An arginine with a long, positively charged arm sits on a loop of our target, a DUF433 domain-containing protein from unclassified Bacteroidota. Around it, loops and helices offer aromatic rings and acidic side chains to a 94-residue minibinder. The structures and outcomes here are a model's predictions, plausible but untested by experiment.

Target, possibly one domain of the protein: MELRRIVSQNPNVHSGDLVFAGTRVPVRHLVAYLKGGDSLDVFLEHFPTVERRQAEAFLEETEHDMEKRLNQEGPRADSASAR

Starting binder: SEEEEAKALLGKLEGLEEKAEESHEELRKLSKKTTDPALKKQASQILIAYAKLAEEIIAGKELGENVTEEVVEKLRGILEEINKKAEALAKKIN

Predicted complex (target, then binder):
Amino acid sequence: MELRRIVSQNPNVHSGDLVFAGTRVPVRHLVAYLKGGDSLDVFLEHFPTVERRQAEAFLEETEHDMEKRLNQEGPRADSASAR
Amino acid sequence: SEEEEAKALLGKLEGLEEKAEESHEELRKLSKKTTDPALKKQASQILIAYAKLAEEIIAGKELGENVTEEVVEKLRGILEEINKKAEALAKKIN
């Protein structure tokens, strides 16, 4: 799923949050629910404008993004600062 | 000035958003302390109402310089209505 179908950000709001695309629901609420021990089903019940496929895609994309960032750091092979 | 008035109104919307999110989180945590299905259902309905209000507050902030005191007062009133229900439910859970 393309990123623009998962999340968006309103440039016209000074402290604009990252929200699920097509909604005004900040993605931090999904994170808070999961950290608090609530299931994805409970989150979707409480934020009905968010589609399940968006929330699932956000979680999958976050994992892939973290993996990509870690791989771009790579092992410390080329850092001569093996200090 | 008009810019200063809009900034003040947008600041009030930021405050309402913060209060709605704090109240939502507090009720969500409180709702986990009961096993009564009727109370959990009531909490879920109130949590949905807070979430909808938060979206409306963000829509109000998107007005920028076009924000009005009427918009802010309407949203404040809705928050007060939801808070009253949440407080009544909190007494039943505690």
């Amino acid at each position: 799923m393309e990123l623009r179908r998962i999340v968006s950000q309103n440039p016209n709001v000074h402290s604009g949050d990252l929200v699920f695309a097509g909604t005004r629901v900040p993605v931090r609420h999904l994170v808070a629910y999961l950290k608090g021990g609530d299931s994805l089903d409970v989150f979707l019940e409480h934020f009905p404008t968010v589609e399940r496929r968006q929330a699932e895609a956000f979680l999958e994309e976050t994992e892939h993004d973290m993996e990509k960032r870690l791989n771009q750091e790579g092992p410390r092979a080329d850092s001569a600062s093996a200090r | 000035s008009e810019e200063e008035e809009a900034k003040a109104l947008l600041g009030k919307l930021e405050g309402l958003e913060e209060k709605a999110e704090e109240s939502h989180e507090e009720l969500r945590k409180l709702s986990k302390k009961t096993t009564d299905p009727a109370l959990k259902k009531q909490a879920s309905q109130i949590l949905i109402a807070y979430a909808k209000l938060a979206e409306e507050i963000i829509a109000g902030k998107e007005l920028g310089e076009n924000v009005t005191e009427e918009v802010v007062e309407k949203l404040r009133g809705i928050l007060e209505e939801i808070n009253k229900k949440a407080e009544a439910l909190a007494k039943k859970i505690n």

The binder presents two helices. The first meets the target's R28, H29, Y33 and D38, while the second runs from the target's E45, H46 and F47 to that loop arginine, R24. Each trial mutates the incumbent, the best binder so far, and is compared with it.

Problem: What does I58E do in the binder's second helix?

Solution: Predicted affinity is lower. Isoleucine rests against the target's R24. Glutamate still touches R24 and adds a hydrogen bond to the target's H14 backbone, but this apparently cannot make up for replacing a hydrophobic group with a charge.

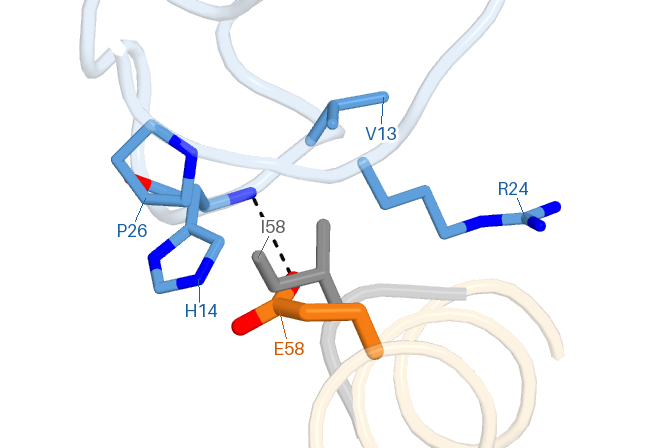
I58E near the target's H14 and R24, with the old side chain gray, the new one orange and target residues blue. Dashes in these pictures mark polar contacts in a single prediction; some don't hold up in repeat predictions, and the text doesn't count them.

Problem: How does I48K fare, earlier in the same helix?

Solution: It scores above the starting design and becomes the incumbent. Isoleucine touches the target's E45, H46 and P48, whereas lysine keeps only H46. A positive charge near acidic E45 may help, although no salt bridge appears in this structure.

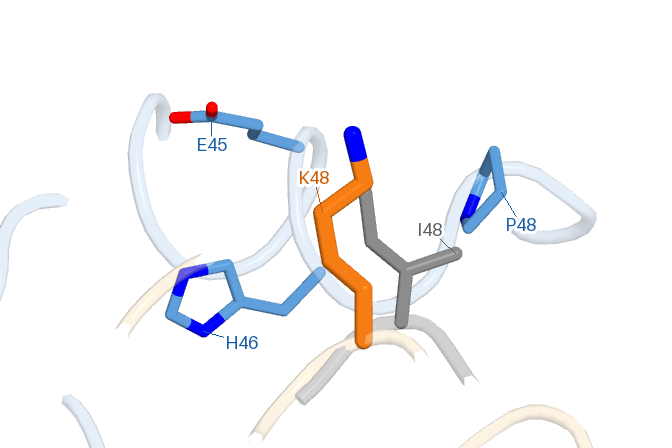
I48K with the target's E45, H46 and P48.

Problem: What comes of K61E, a charge reversal in the second helix?

Solution: The mutant scores below the incumbent. Lysine lies against the target's N12 and hydrogen-bonds to its backbone. Glutamate, which cannot donate that bond, touches the target's V13 instead, and the binder's I58 and E62 also lose N12.

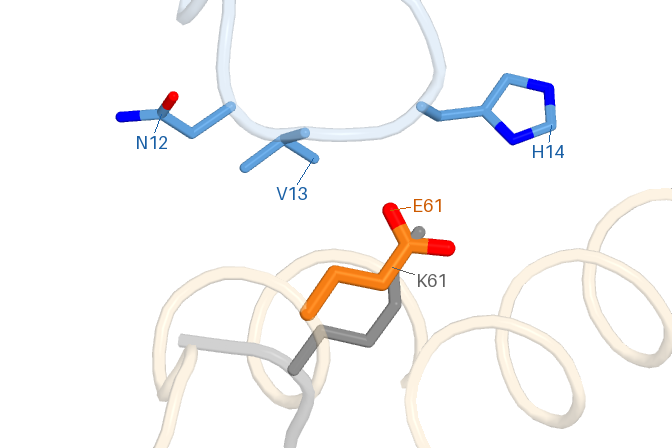
K61E with the target's N12, V13 and H14.

Problem: What happens when A54L enlarges a side chain in the second helix?

Solution: Predicted affinity is about the same, so the incumbent stays. Alanine has no steady contact with the target, and leucine only grazes its H29, probably burying too little surface to matter.

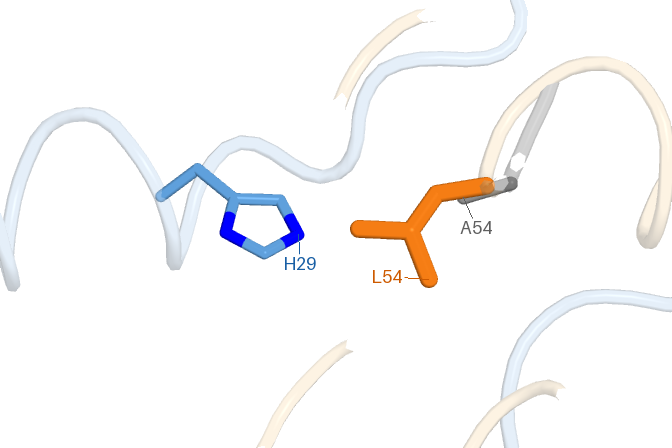
A54L beside the target's H29.

Problem: What is the effect of S23A in the first helix?

Solution: It scores level with the incumbent and is not kept. Neither serine nor alanine makes lasting contact with the target, so the hydroxyl seems dispensable.

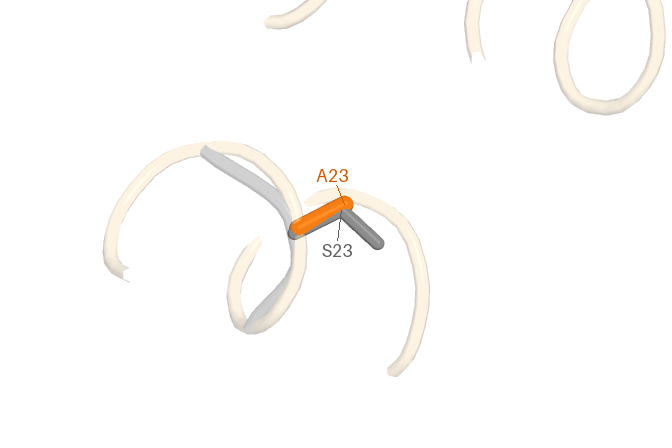
S23A, with no target residue close enough to draw.

Problem: Where does I58A leave the design?

Solution: Predicted affinity is much lower. In the incumbent, isoleucine spans the target's N12, V13 and R24, while alanine touches H14 and R24. The binder's E55 also loses its contact with the target's R24 and its hydrogen bond to T49, suggesting that the branched side chain helps seat its neighbors.

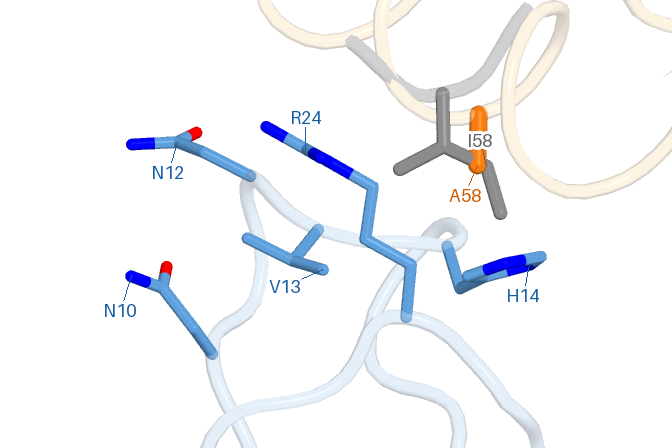
I58A among the target's N12, V13, H14 and R24.

Problem: And I58S, with a hydroxyl at that position?

Solution: This scores below the incumbent. Of isoleucine's three target partners, serine retains just R24, and the binder's K61 lets go of the target's N12. Lost hydrophobic bulk is again a likely cause, though the contacts do not explain why alanine costs more.

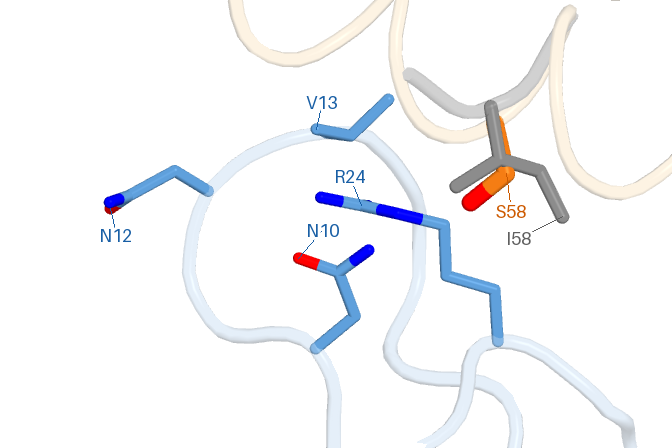
I58S with the target's N12, V13 and R24.

Problem: How do two first-helix arginines, E21R/K32R, perform?

Solution: Predicted affinity is lower for the pair. The binder's E21 forms a salt bridge with the target's R28 and a hydrogen bond with H14; arginine there finds no steady partner. At binder position 32, arginine preserves lysine's hydrogen bond to the target's G36 backbone but drops the salt bridge to D38. Either loss could be responsible.

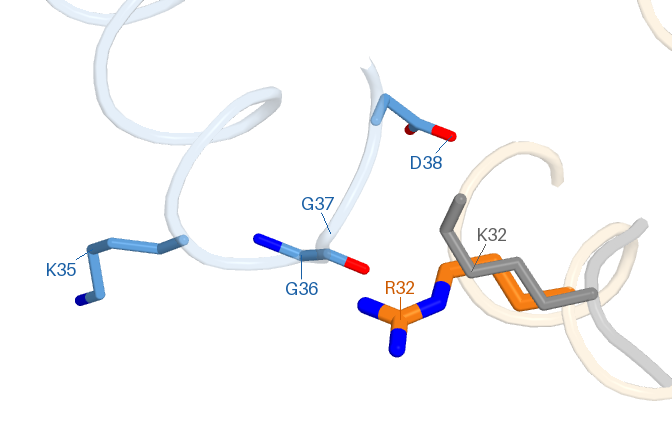
K32R with the target's G36 and D38.

Problem: What follows from K61R, which keeps the positive charge?

Solution: It scores below the incumbent. Like lysine, arginine touches the target's N12 and hydrogen-bonds to its backbone. A few contacts shift along the binder's first helix, but they offer no clear explanation.

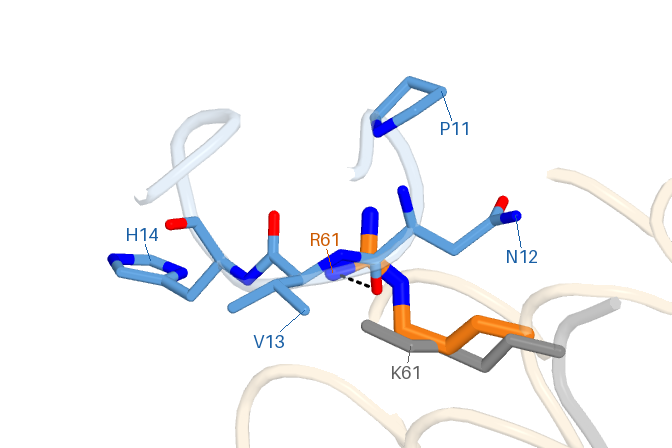
K61R beside the target's N12 and V13.

Problem: What does K48H bring to the second helix?

Solution: Much lower predicted affinity. Lysine lies along the target's H46, while histidine touches P48 instead. Shorter and mostly neutral, histidine is probably a poor substitute for a flexible positive arm near the target's E45.

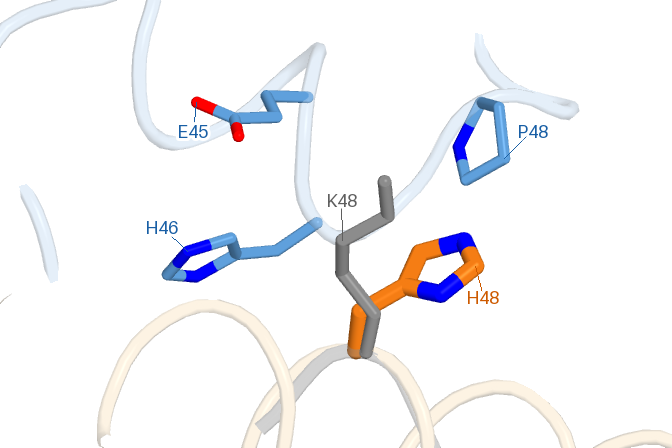
K48H with the target's E45, H46 and P48.

Problem: How does E17H/E62Q turn out, with one mutation in each helix?

Solution: The pair scores far below the incumbent. The binder's E17 touches the target's H14, whereas histidine merely brushes the target's D17 and R28. Glutamine at binder position 62 exchanges glutamate's N12 contact and R24 salt bridge for contact with the target's V13. Losing that bridge is a plausible cost, but the two mutations cannot be separated here.

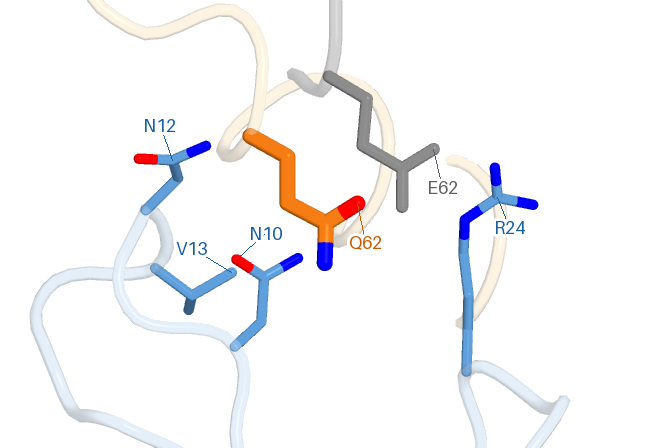
E62Q with the target's N12, V13 and R24.

Problem: What happens with R28N in the binder's first helix?

Solution: Predicted affinity falls sharply. The binder's arginine lies against the target's A32 and Y33, hydrogen-bonds to the A32 backbone and forms a salt bridge with D38. Asparagine manages only a hydrogen bond to D38. This patch appears to need both the length and the charge.

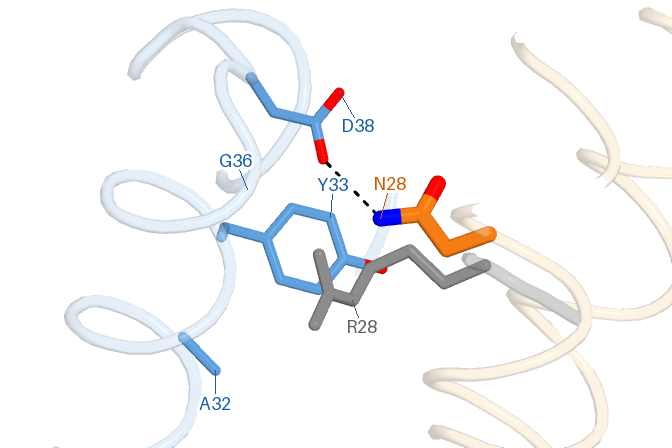
The binder's R28N with the target's A32, Y33 and D38.

Problem: What does E62D do by shortening an acid in the second helix?

Solution: Predicted affinity is higher, and this becomes the incumbent, carrying I48K with it. Aspartate keeps the salt bridge to the target's R24 and trades contact with N12 for a hydrogen bond to N10. The shorter acid may fit more neatly between those partners. Elsewhere, the binder's E17 gains a salt bridge to the target's R28, which may contribute too.

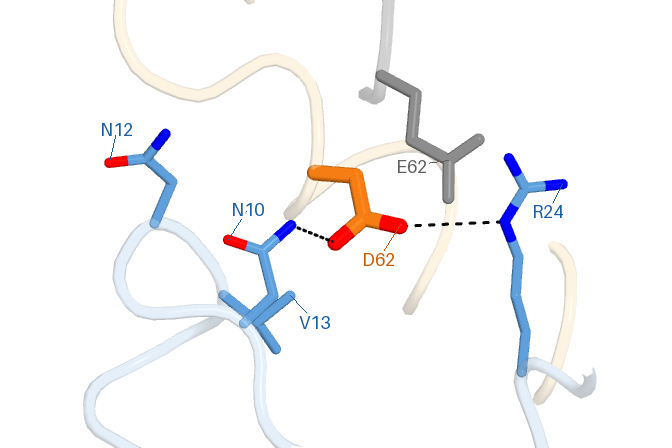
E62D with the target's N10, N12 and R24.

Problem: How does K48I, restoring the original residue, fare in this background?

Solution: It scores far below the incumbent. Both side chains touch the target's E45 and H46, but lysine now also forms a salt bridge with E45. Together with the histidine result, this suggests that the position rewards positive charge beyond simple packing.

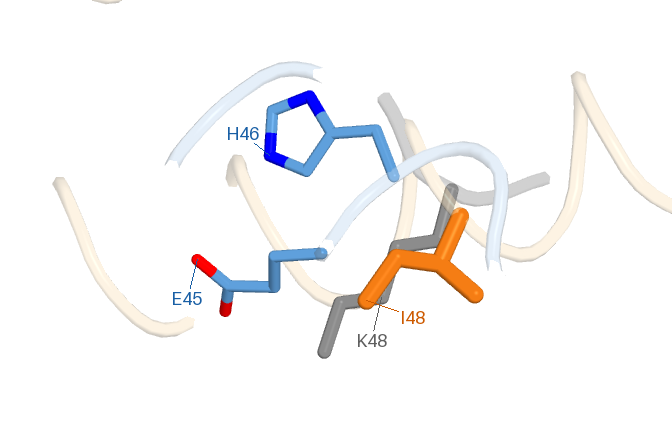
K48I against the target's E45 and H46.

Problem: What about shortening a first-helix acid with E17D?

Solution: Predicted affinity is much lower. The binder's glutamate forms a salt bridge with the target's R28, despite lying near the like-charged target D17. Aspartate loses the bridge and touches the target's H14 instead. Reach probably matters here, and the binder's E55 also slips off the target's R24.

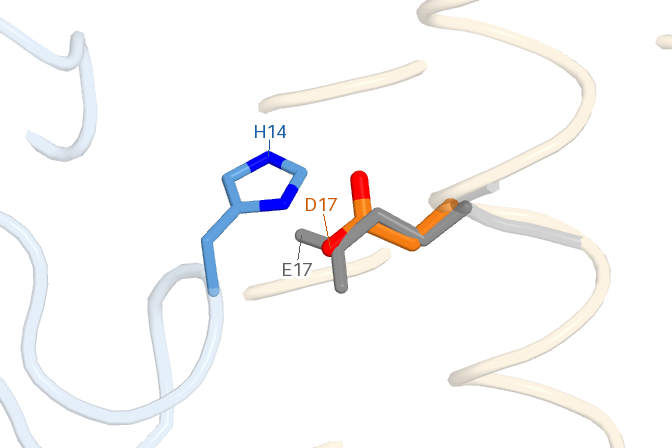
The binder's E17D near the target's H14, with the old binder laid onto the new pose.

Problem: What comes of E14D/H24R, both in the first helix?

Solution: Together they score far below the incumbent. Aspartate at binder position 14 loses glutamate's hydrogen bond to the target's H14. The binder's H24 nestles against the target's Y33 and F47 and hydrogen-bonds to Y33; arginine still touches Y33, but loses F47 and bonds to H29 instead. A compact ring may suit this aromatic patch better, though neither mutation is tested alone.

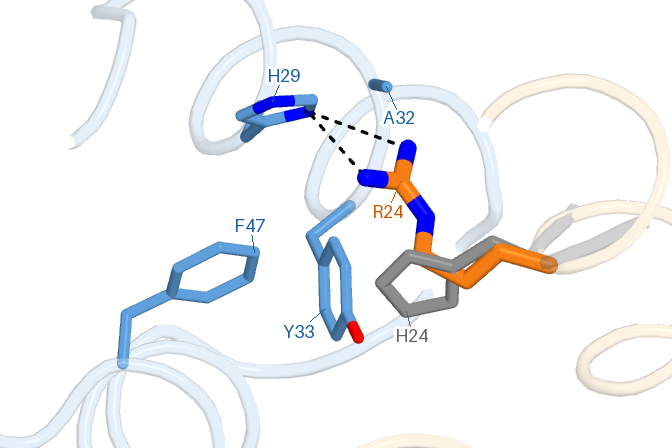
The binder's H24R with the target's H29, Y33 and F47.

Problem: How does the second helix respond to E55Y?

Solution: Predicted affinity drops steeply. Glutamate lies against the target's R24 and V25 and hydrogen-bonds to T49. With tyrosine, the complex cannot be placed reliably, so there are no new contacts to interpret. The ring may simply be too bulky.

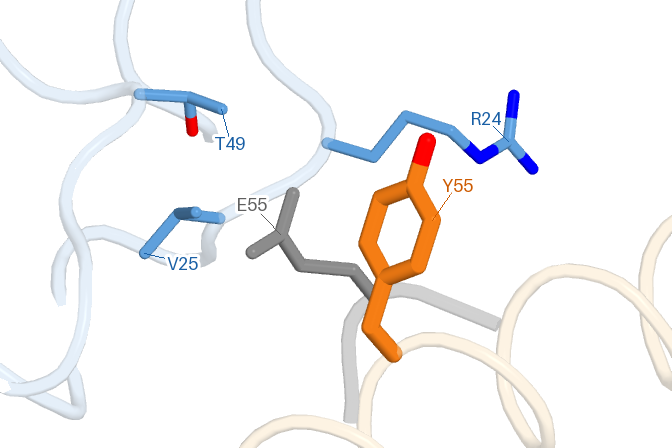
E55Y with the target's R24, V25 and T49.

Problem: What happens when the two helices carry E17D/A51L?

Solution: This scores far below the incumbent, and its binding arrangement is uncertain. In the incumbent, the binder's E17 pairs with the target's R28, and its A51 sits against the target's H46 and F47. Leucine might crowd those rings, but E17D is very costly by itself, so the effect of A51L remains unknown.

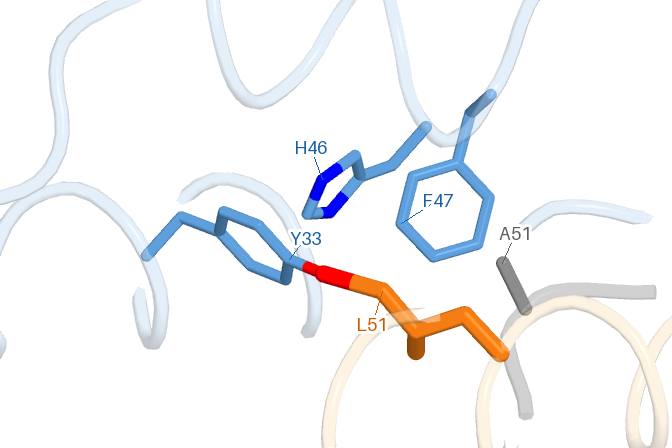
A51L with the target's Y33, H46 and F47.

Problem: How does S44N/I58V perform in the second helix?

Solution: Predicted affinity is higher, making this the new incumbent. The binder's S44 only skims the target's E45 and H46, while asparagine hydrogen-bonds to both. Valine at binder position 58 keeps isoleucine's contacts with the target's R24 and P26 and gives up the one with D17. The longer polar side chain could help, as could the trimmer hydrophobic one, but the credit belongs to the pair.

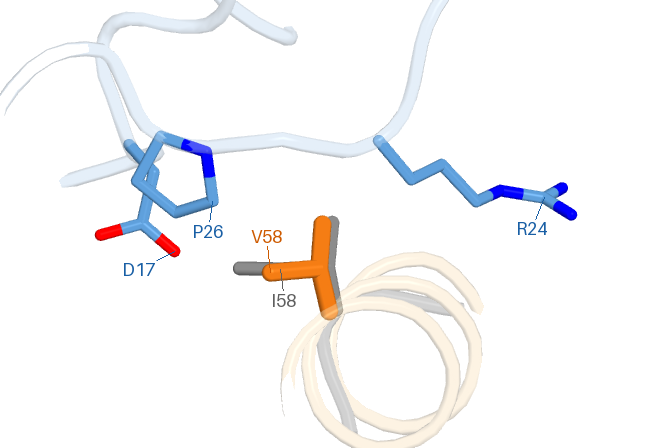
I58V with the target's D17, R24 and P26.

The best design overall is therefore S44N/I48K/I58V/E62D. It scores far above the starting binder, and its interface is modelled with confidence.

Final binder: SEEEEAKALLGKLEGLEEKAEESHEELRKLSKKTTDPALKKQANQILKAYAKLAEEIVAGKDLGENVTEEVVEKLRGILEEINKKAEALAKKIN

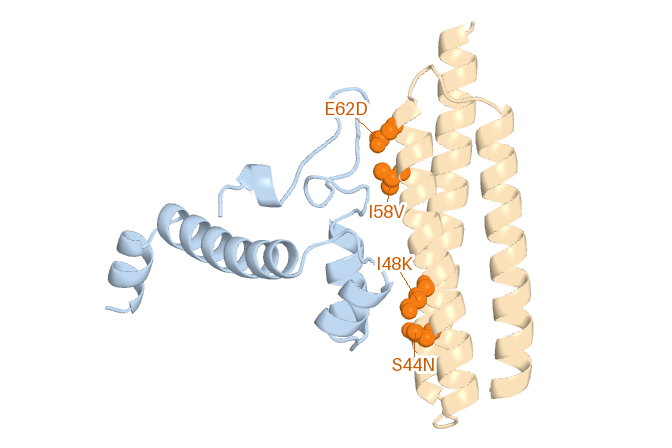
The whole final complex, with the target pale blue, the binder pale orange and the side chains that differ from the start as orange spheres.

Around the target's R24, the predictions favor a short acid at binder position 62, a branched hydrophobic residue at 58, and glutamate at 55 reaching the target's T49. Lysine is the preferred residue tried at binder position 61, and it ends up paired with the target's D17.

At the target's E45, H46 and F47, they favor lysine at binder position 48. The best design also has asparagine at 44 for hydrogen bonding, supported only in combination with V58, and keeps L47 and A51 against the rings.

Along the binder's first helix, they favor a full-length glutamate at 17 facing the target's R28, and arginine at 28 spanning the target's Y33 and D38. The binder's E21, H24 and K32 supply two more salt bridges and aromatic packing, and seem worth keeping, although they are changed only in double mutants.

The predictions argue against alanine, serine or glutamate at binder position 58, tyrosine at 55, removing the charge at 48, and shortening the side chains at 17 or 28. Even conservative swaps deserve a check: glutamate to aspartate raises predicted affinity at binder position 62 and sharply lowers it at 17.